The target was a HEAT repeat domain-containing protein from the Bacillus cereus group, or possibly one domain of it. The binder, an antibody Fv, was modelled against a mostly helical site that ran from an acidic stretch to the target's C-terminal end. All structures and binding effects described here were computed, and none was measured.

Target sequence: MEELKKRLVSTNIIERDKAIEEIIKSDLLSLRGELINIIEHGPTYAKVGAAKAFSQIATEEDIDTLKRILKMKSWHIRVEAIHGIYKVCGADSAEELTPLLKDKAYGVRVEVEKILNQLAQEKYPLK

Starting design: VH: QVQLQQSGAELVKPGASVKLSCKASGYTFTLSYLQWVKQRPGQGLEWIGEIYPRFGATNYNQKFKGKATLTVDTSSSTAYMQLSSLTSEDSAVYYCANLFGEFDYWGQGTTLTVSS VL: DVVMTQTPLSLPVSLGDQASISCRSSQSLSPSKRRTKLHWYLQKPGQSPKLLIYKLSNLYSGVPDRFSGSGSGTDFTLKISRVEAEDLGVYFCSQSQSEPYTFGGGTKLEIK

Residues are numbered sequentially along each chain, without an antibody numbering scheme. At the start, basic light-chain residues faced the target's E60, D92, E95 and E96. The heavy-chain loops reached from around E95 across L101 and the helix bearing E113, N117, A120, Q121 and K123 to Y124 in the loop beyond. Each round made one mutation in the running best and was judged against it.

The run began with heavy-chain Y33Q, which was predicted to weaken binding greatly. The tyrosine had rested against the target's Y124, whereas the glutamine variant could not be placed reliably on the target. A flexible amide was probably a poor substitute for a broad, flat ring.

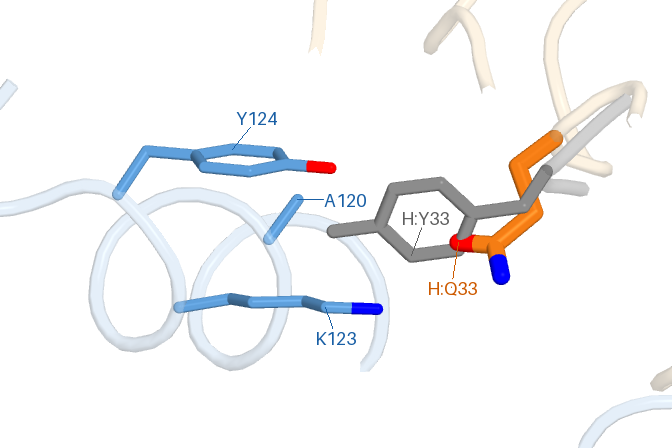
Heavy-chain Y33Q is laid onto the earlier design's pose near target A120, K123 and Y124, with the old side chain gray, the new one orange and target residues blue. Each close-up shows one of several predicted models, with close polar atoms joined by dashes; the discussion ignores those that don't recur across predictions.

Heavy-chain N59E scored about level with the starting design and was not kept. Asparagine and glutamate both lay against the target's Y124, so the extra length and charge brought no evident gain.

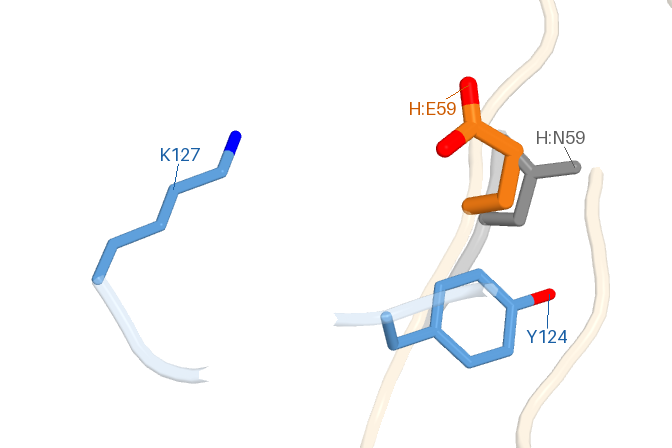
Heavy-chain N59E is shown with target Y124 and K127.

Heavy-chain Y33F was predicted to strengthen binding and became the running best. Where tyrosine had touched only the target's Y124, phenylalanine also met A120 and K123. Around it, heavy-chain N59 and light-chain E99 gained hydrogen bonds to Y124, and heavy-chain E50 settled against that residue. Losing the hydroxyl may have let the ring sit more snugly. The gain came despite the loss of heavy-chain G26's backbone hydrogen bond to target K102, heavy-chain A57's contact with Y124 and light-chain K55's salt bridge to E96.

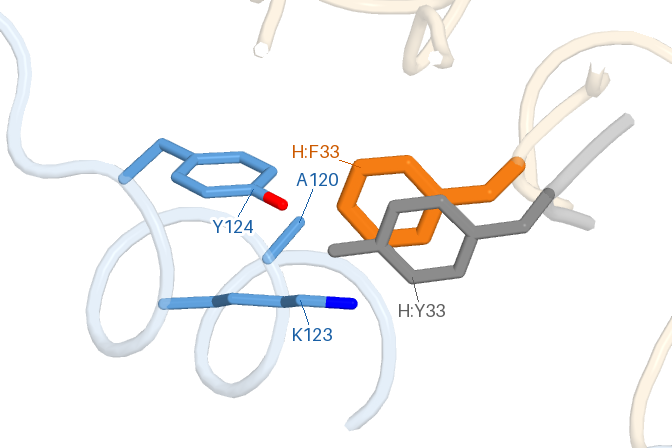
Heavy-chain Y33F is shown with target A120, K123 and Y124.

Light-chain K37R left the score essentially unchanged, and the lysine stayed. Arginine preserved the salt bridge to the target's D92 and added one to E95. Light-chain K55 already paired with E95, which may be why another positive partner added so little.

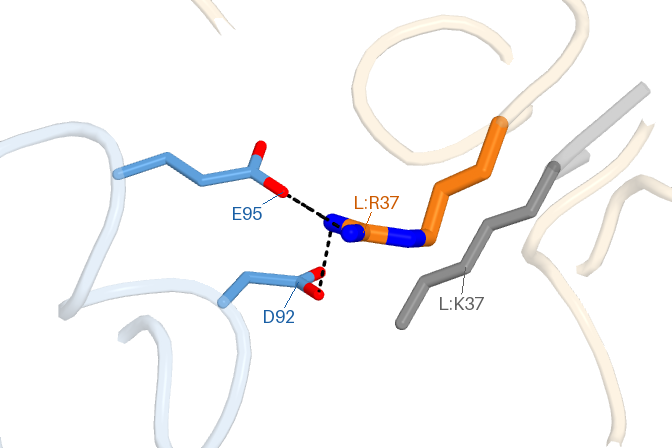
Light-chain K37R is shown with target D92 and E95.

The next round, light-chain R35L, scored below the running best. The arginine had lain along the target's E60 and formed salt bridges with both E60 and D92. Leucine could offer these carboxylates neither charge nor hydrogen bonds, a likely reason for the decline, although the variant's placement was too uncertain to read its contacts.

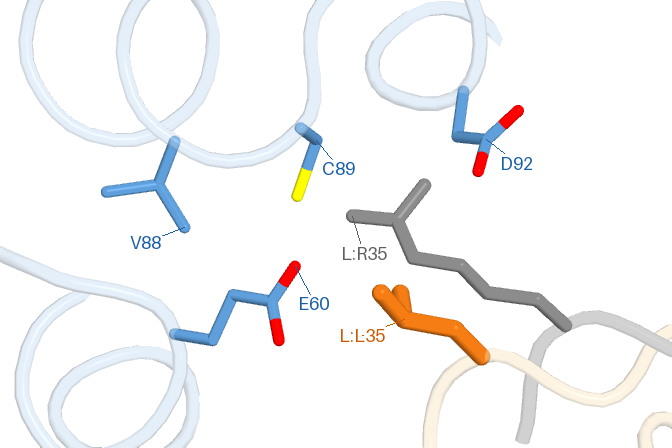
Light-chain R35L is shown with target E60, V88, C89 and D92.

Heavy-chain F55N was far inferior by the score. The phenylalanine had covered the target's N117, A120 and Q121, and with asparagine no dependable binding arrangement emerged. Although N117 and Q121 are polar, this face of the helix seemed to suit a broad ring better than a small amide.

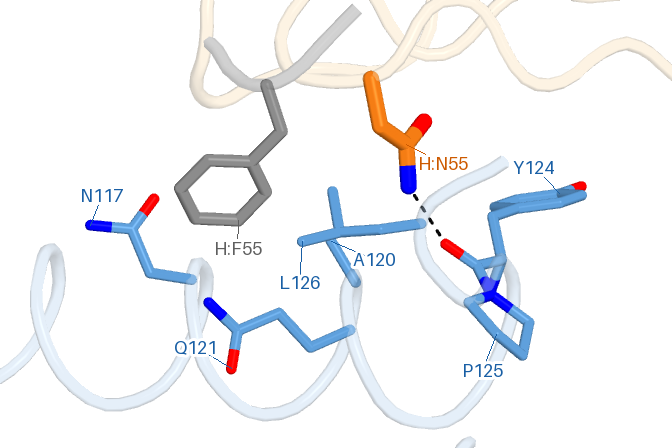
Heavy-chain F55N is shown with target N117, A120, Q121, Y124, P125 and L126.

Heavy-chain F100L scored above the running best and was carried forward. The phenylalanine had touched the target's E95 in the starting design but by now made no consistent contact. Leucine nestled against both A94 and E95, suggesting that a smaller, branched side chain fitted the helix surface better. Light-chain R34 also gained a salt bridge to target D64 and light-chain K55 drew against E95, while heavy-chain T28 lost contact with L101.

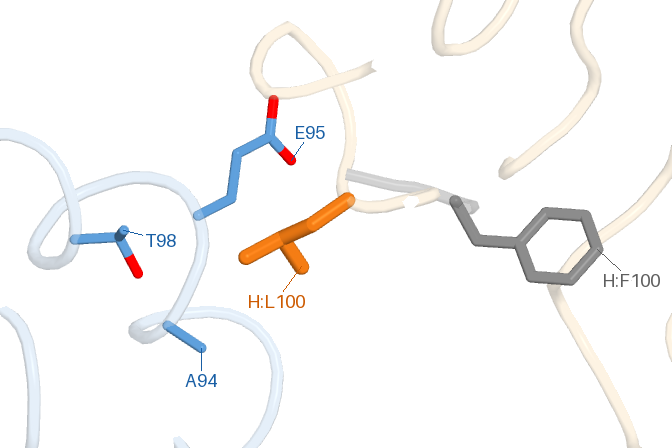
Heavy-chain F100L is shown with target A94, E95 and T98.

With heavy-chain F55L, binding was predicted to weaken sharply. The ring at that point lay across the target's N117, A120, Q121 and L126, but leucine only grazed N117, A120 and Q121. Heavy-chain F33 also lost target K123 and heavy-chain L100 lost A94, though new contacts appeared at T98 and D92. Hydrophobicity alone seemed insufficient here without the ring's reach and flat face.

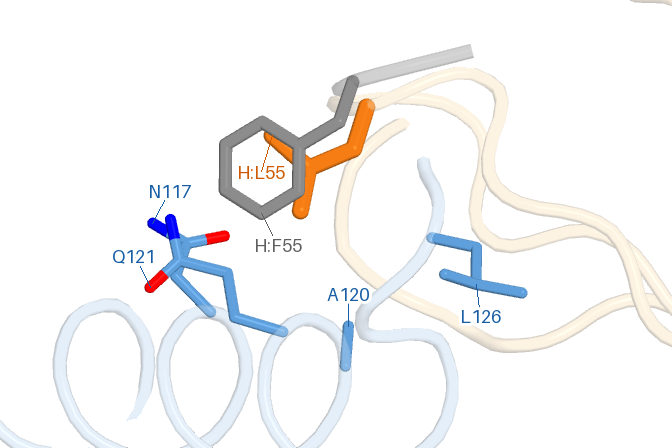
Heavy-chain F55L is shown with target N117, A120, Q121 and L126.

Heavy-chain L100I was inferior to the running best by the score. Isoleucine held on to the target's E95 but gave up A94. It has the same atoms as leucine but branches closer to the backbone, so the difference probably came down to shape.

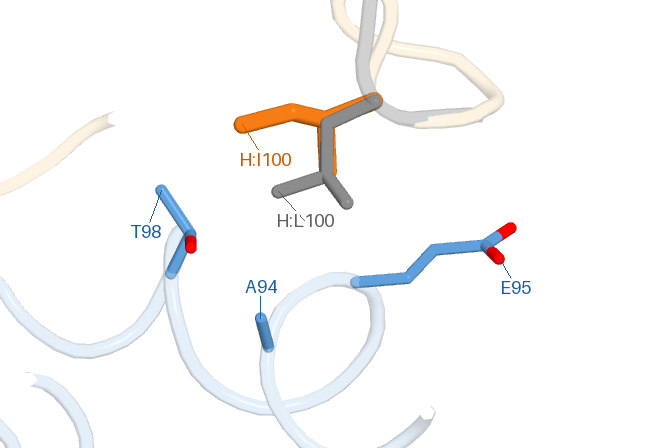
Heavy-chain L100I is shown with target A94, E95 and T98.

Heavy-chain L100G scored far below the running best. Glycine hardly reached the target's E95 and left A94 uncovered. Light-chain K55 also stopped resting against E95, and heavy-chain E102 came near the like-charged target E96. Removing the side chain presumably cost both contact surface and some of the loop's stiffness.

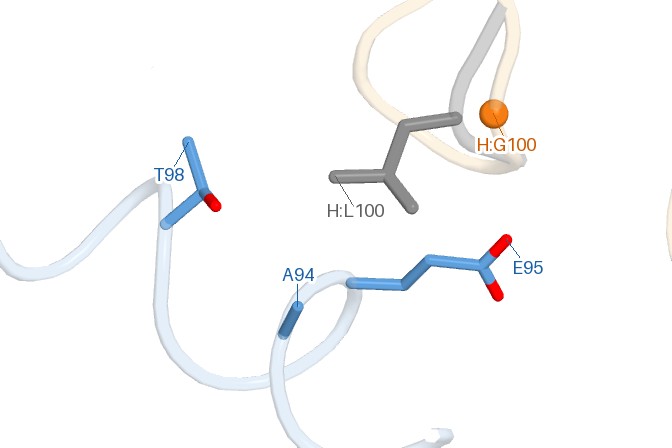
Heavy-chain L100G is shown with target A94, E95 and T98.

A large predicted loss of binding followed heavy-chain N59F. Phenylalanine still lay against the target's Y124 but could not make the hydrogen bond that asparagine now provided. Farther away, heavy-chain L100 lost target A94 and light-chain R35 lost a hydrogen bond to the V88 backbone, while heavy-chain F103 picked up T98. Since glutamate had been tolerated earlier, the position seemed to prefer a polar side chain, and the ring's bulk may also have shifted the Fv.

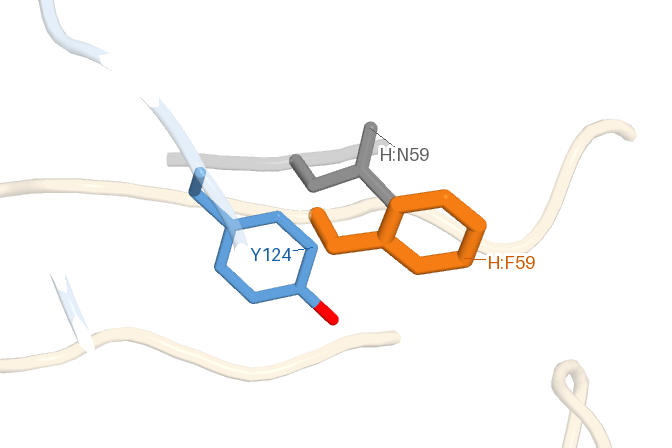
Heavy-chain N59F is shown with target Y124.

Heavy-chain L100Y was greatly inferior by the score. Despite its size, tyrosine merely brushed the target's E95 and missed A94, both of which leucine had contacted. Together with the earlier phenylalanine, this suggested that an aromatic ring could not settle into the space that leucine used.

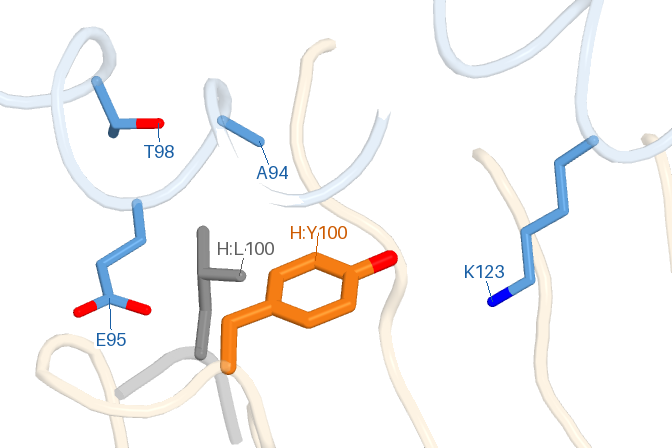
Heavy-chain L100Y is shown with target A94, E95, T98 and K123.

The mutation heavy-chain A57L was superior by the score and joined the running best. Alanine had only skimmed the target's Y124, whereas leucine reached A120, Q121 and L126. Heavy-chain F55 gave up its own contact with A120, and heavy-chain T28 returned to target L101. The longer side chain probably helped by covering nonpolar surface at the end of the helix that alanine could not reach.

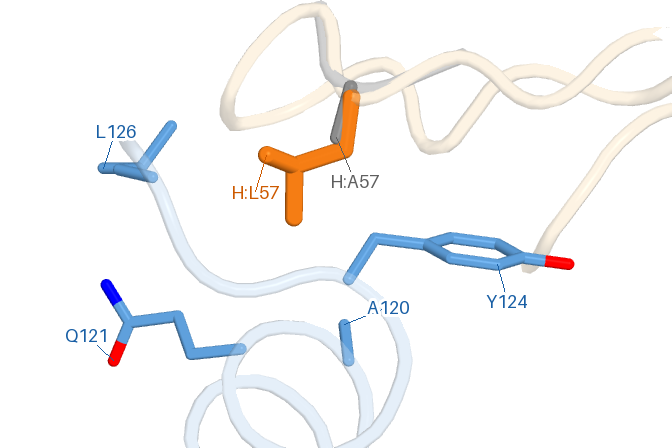
Heavy-chain A57L is shown with target A120, Q121, Y124 and L126.

Heavy-chain F33N was predicted to weaken binding severely. Phenylalanine had been seated among the target's A120, K123 and Y124, and the asparagine variant found no trustworthy position on the target. As with glutamine before, an amide apparently could not replace the ring.

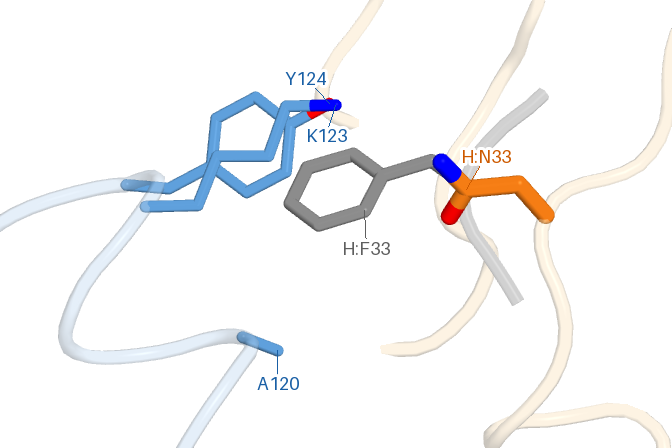
Heavy-chain F33N is shown with target A120, K123 and Y124.

Light-chain P31S made no appreciable difference to the score and was not adopted. Neither proline nor serine touched the target consistently. Light-chain R35 lost a hydrogen bond to the backbone of target C89, with no evident penalty.

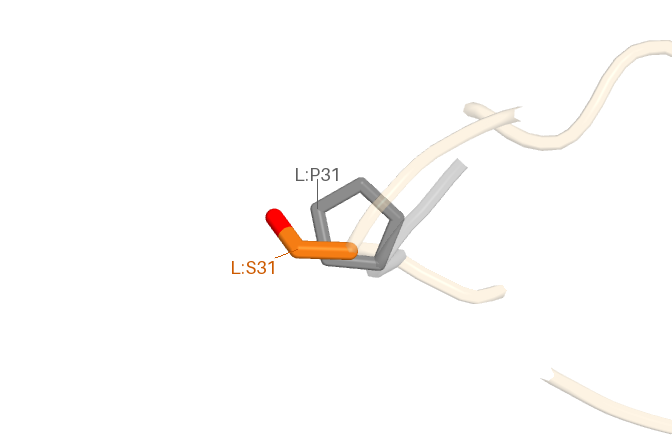
Light-chain P31S is shown with no target residue close enough to be drawn.

Heavy-chain L31E fell far below the running best in score. The leucine had leaned on the target's L101 and E113, and the glutamate variant could not be positioned with any certainty. A carboxylate there would sit beside a hydrophobic side chain and another negative charge, and either mismatch could have contributed.

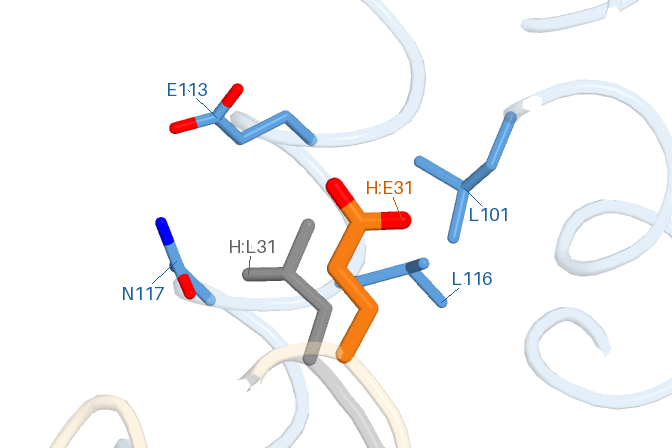
Heavy-chain L31E is laid onto the earlier design's pose near target L101, E113, L116 and N117.

Heavy-chain F55P brought a steep drop in predicted binding. The ring had still been resting on the target's N117 and Q121, but proline made no lasting contact, and heavy-chain Y52 lost its hydrogen bond to the backbone of target L116. Proline may have distorted the loop, though all the replacements tried here shared a simpler shortcoming, the lack of a broad aromatic face.

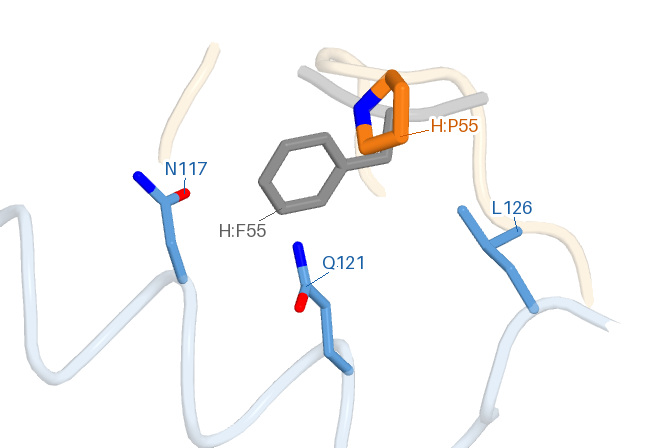
Heavy-chain F55P is shown with target N117, Q121 and L126.

The best design overall carried heavy-chain Y33F, F100L and A57L with an unchanged light chain. It scored far above the starting design, and its interface was predicted with confidence.

Final design: VH: QVQLQQSGAELVKPGASVKLSCKASGYTFTLSFLQWVKQRPGQGLEWIGEIYPRFGLTNYNQKFKGKATLTVDTSSSTAYMQLSSLTSEDSAVYYCANLLGEFDYWGQGTTLTVSS VL: DVVMTQTPLSLPVSLGDQASISCRSSQSLSPSKRRTKLHWYLQKPGQSPKLLIYKLSNLYSGVPDRFSGSGSGTDFTLKISRVEAEDLGVYFCSQSQSEPYTFGGGTKLEIK

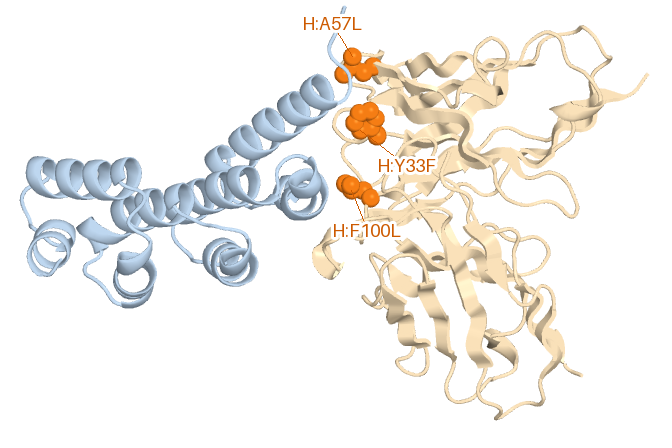
The final complex is shown with the target pale blue, the binder pale orange and the side chains that differ from the start as orange spheres.

Against this target, the predictions favored well-fitted nonpolar side chains along the C-terminal helix and the loop after it. That meant phenylalanine at heavy-chain 33 against A120, K123 and Y124, phenylalanine at heavy-chain 55 over N117 and Q121, and leucine at heavy-chain 57 reaching L126. Leucine was also preferred at heavy-chain 31, by target L101 and E113, and at heavy-chain 100, where its particular shape seemed to suit A94, E95 and T98.

Around those contacts, the predictions favored a polar residue at heavy-chain 59 beside target Y124, and arginine at light-chain 35 facing E60 and D92. Lysine and arginine served equally at light-chain 37. The modelled interface also held target K123 and Y124 with heavy-chain E50 and light-chain E99, N117 with heavy-chain Y52, E113 with heavy-chain R54, D64 with light-chain R34 and E95 with light-chain K55, though none of these positions was varied.

The predictions argued against trading the rings at heavy-chain 33 or 55 for smaller side chains, placing an acid at heavy-chain 31 or a bulky ring at heavy-chain 59, using glycine, isoleucine or an aromatic residue at heavy-chain 100, and removing the positive charge at light-chain 35.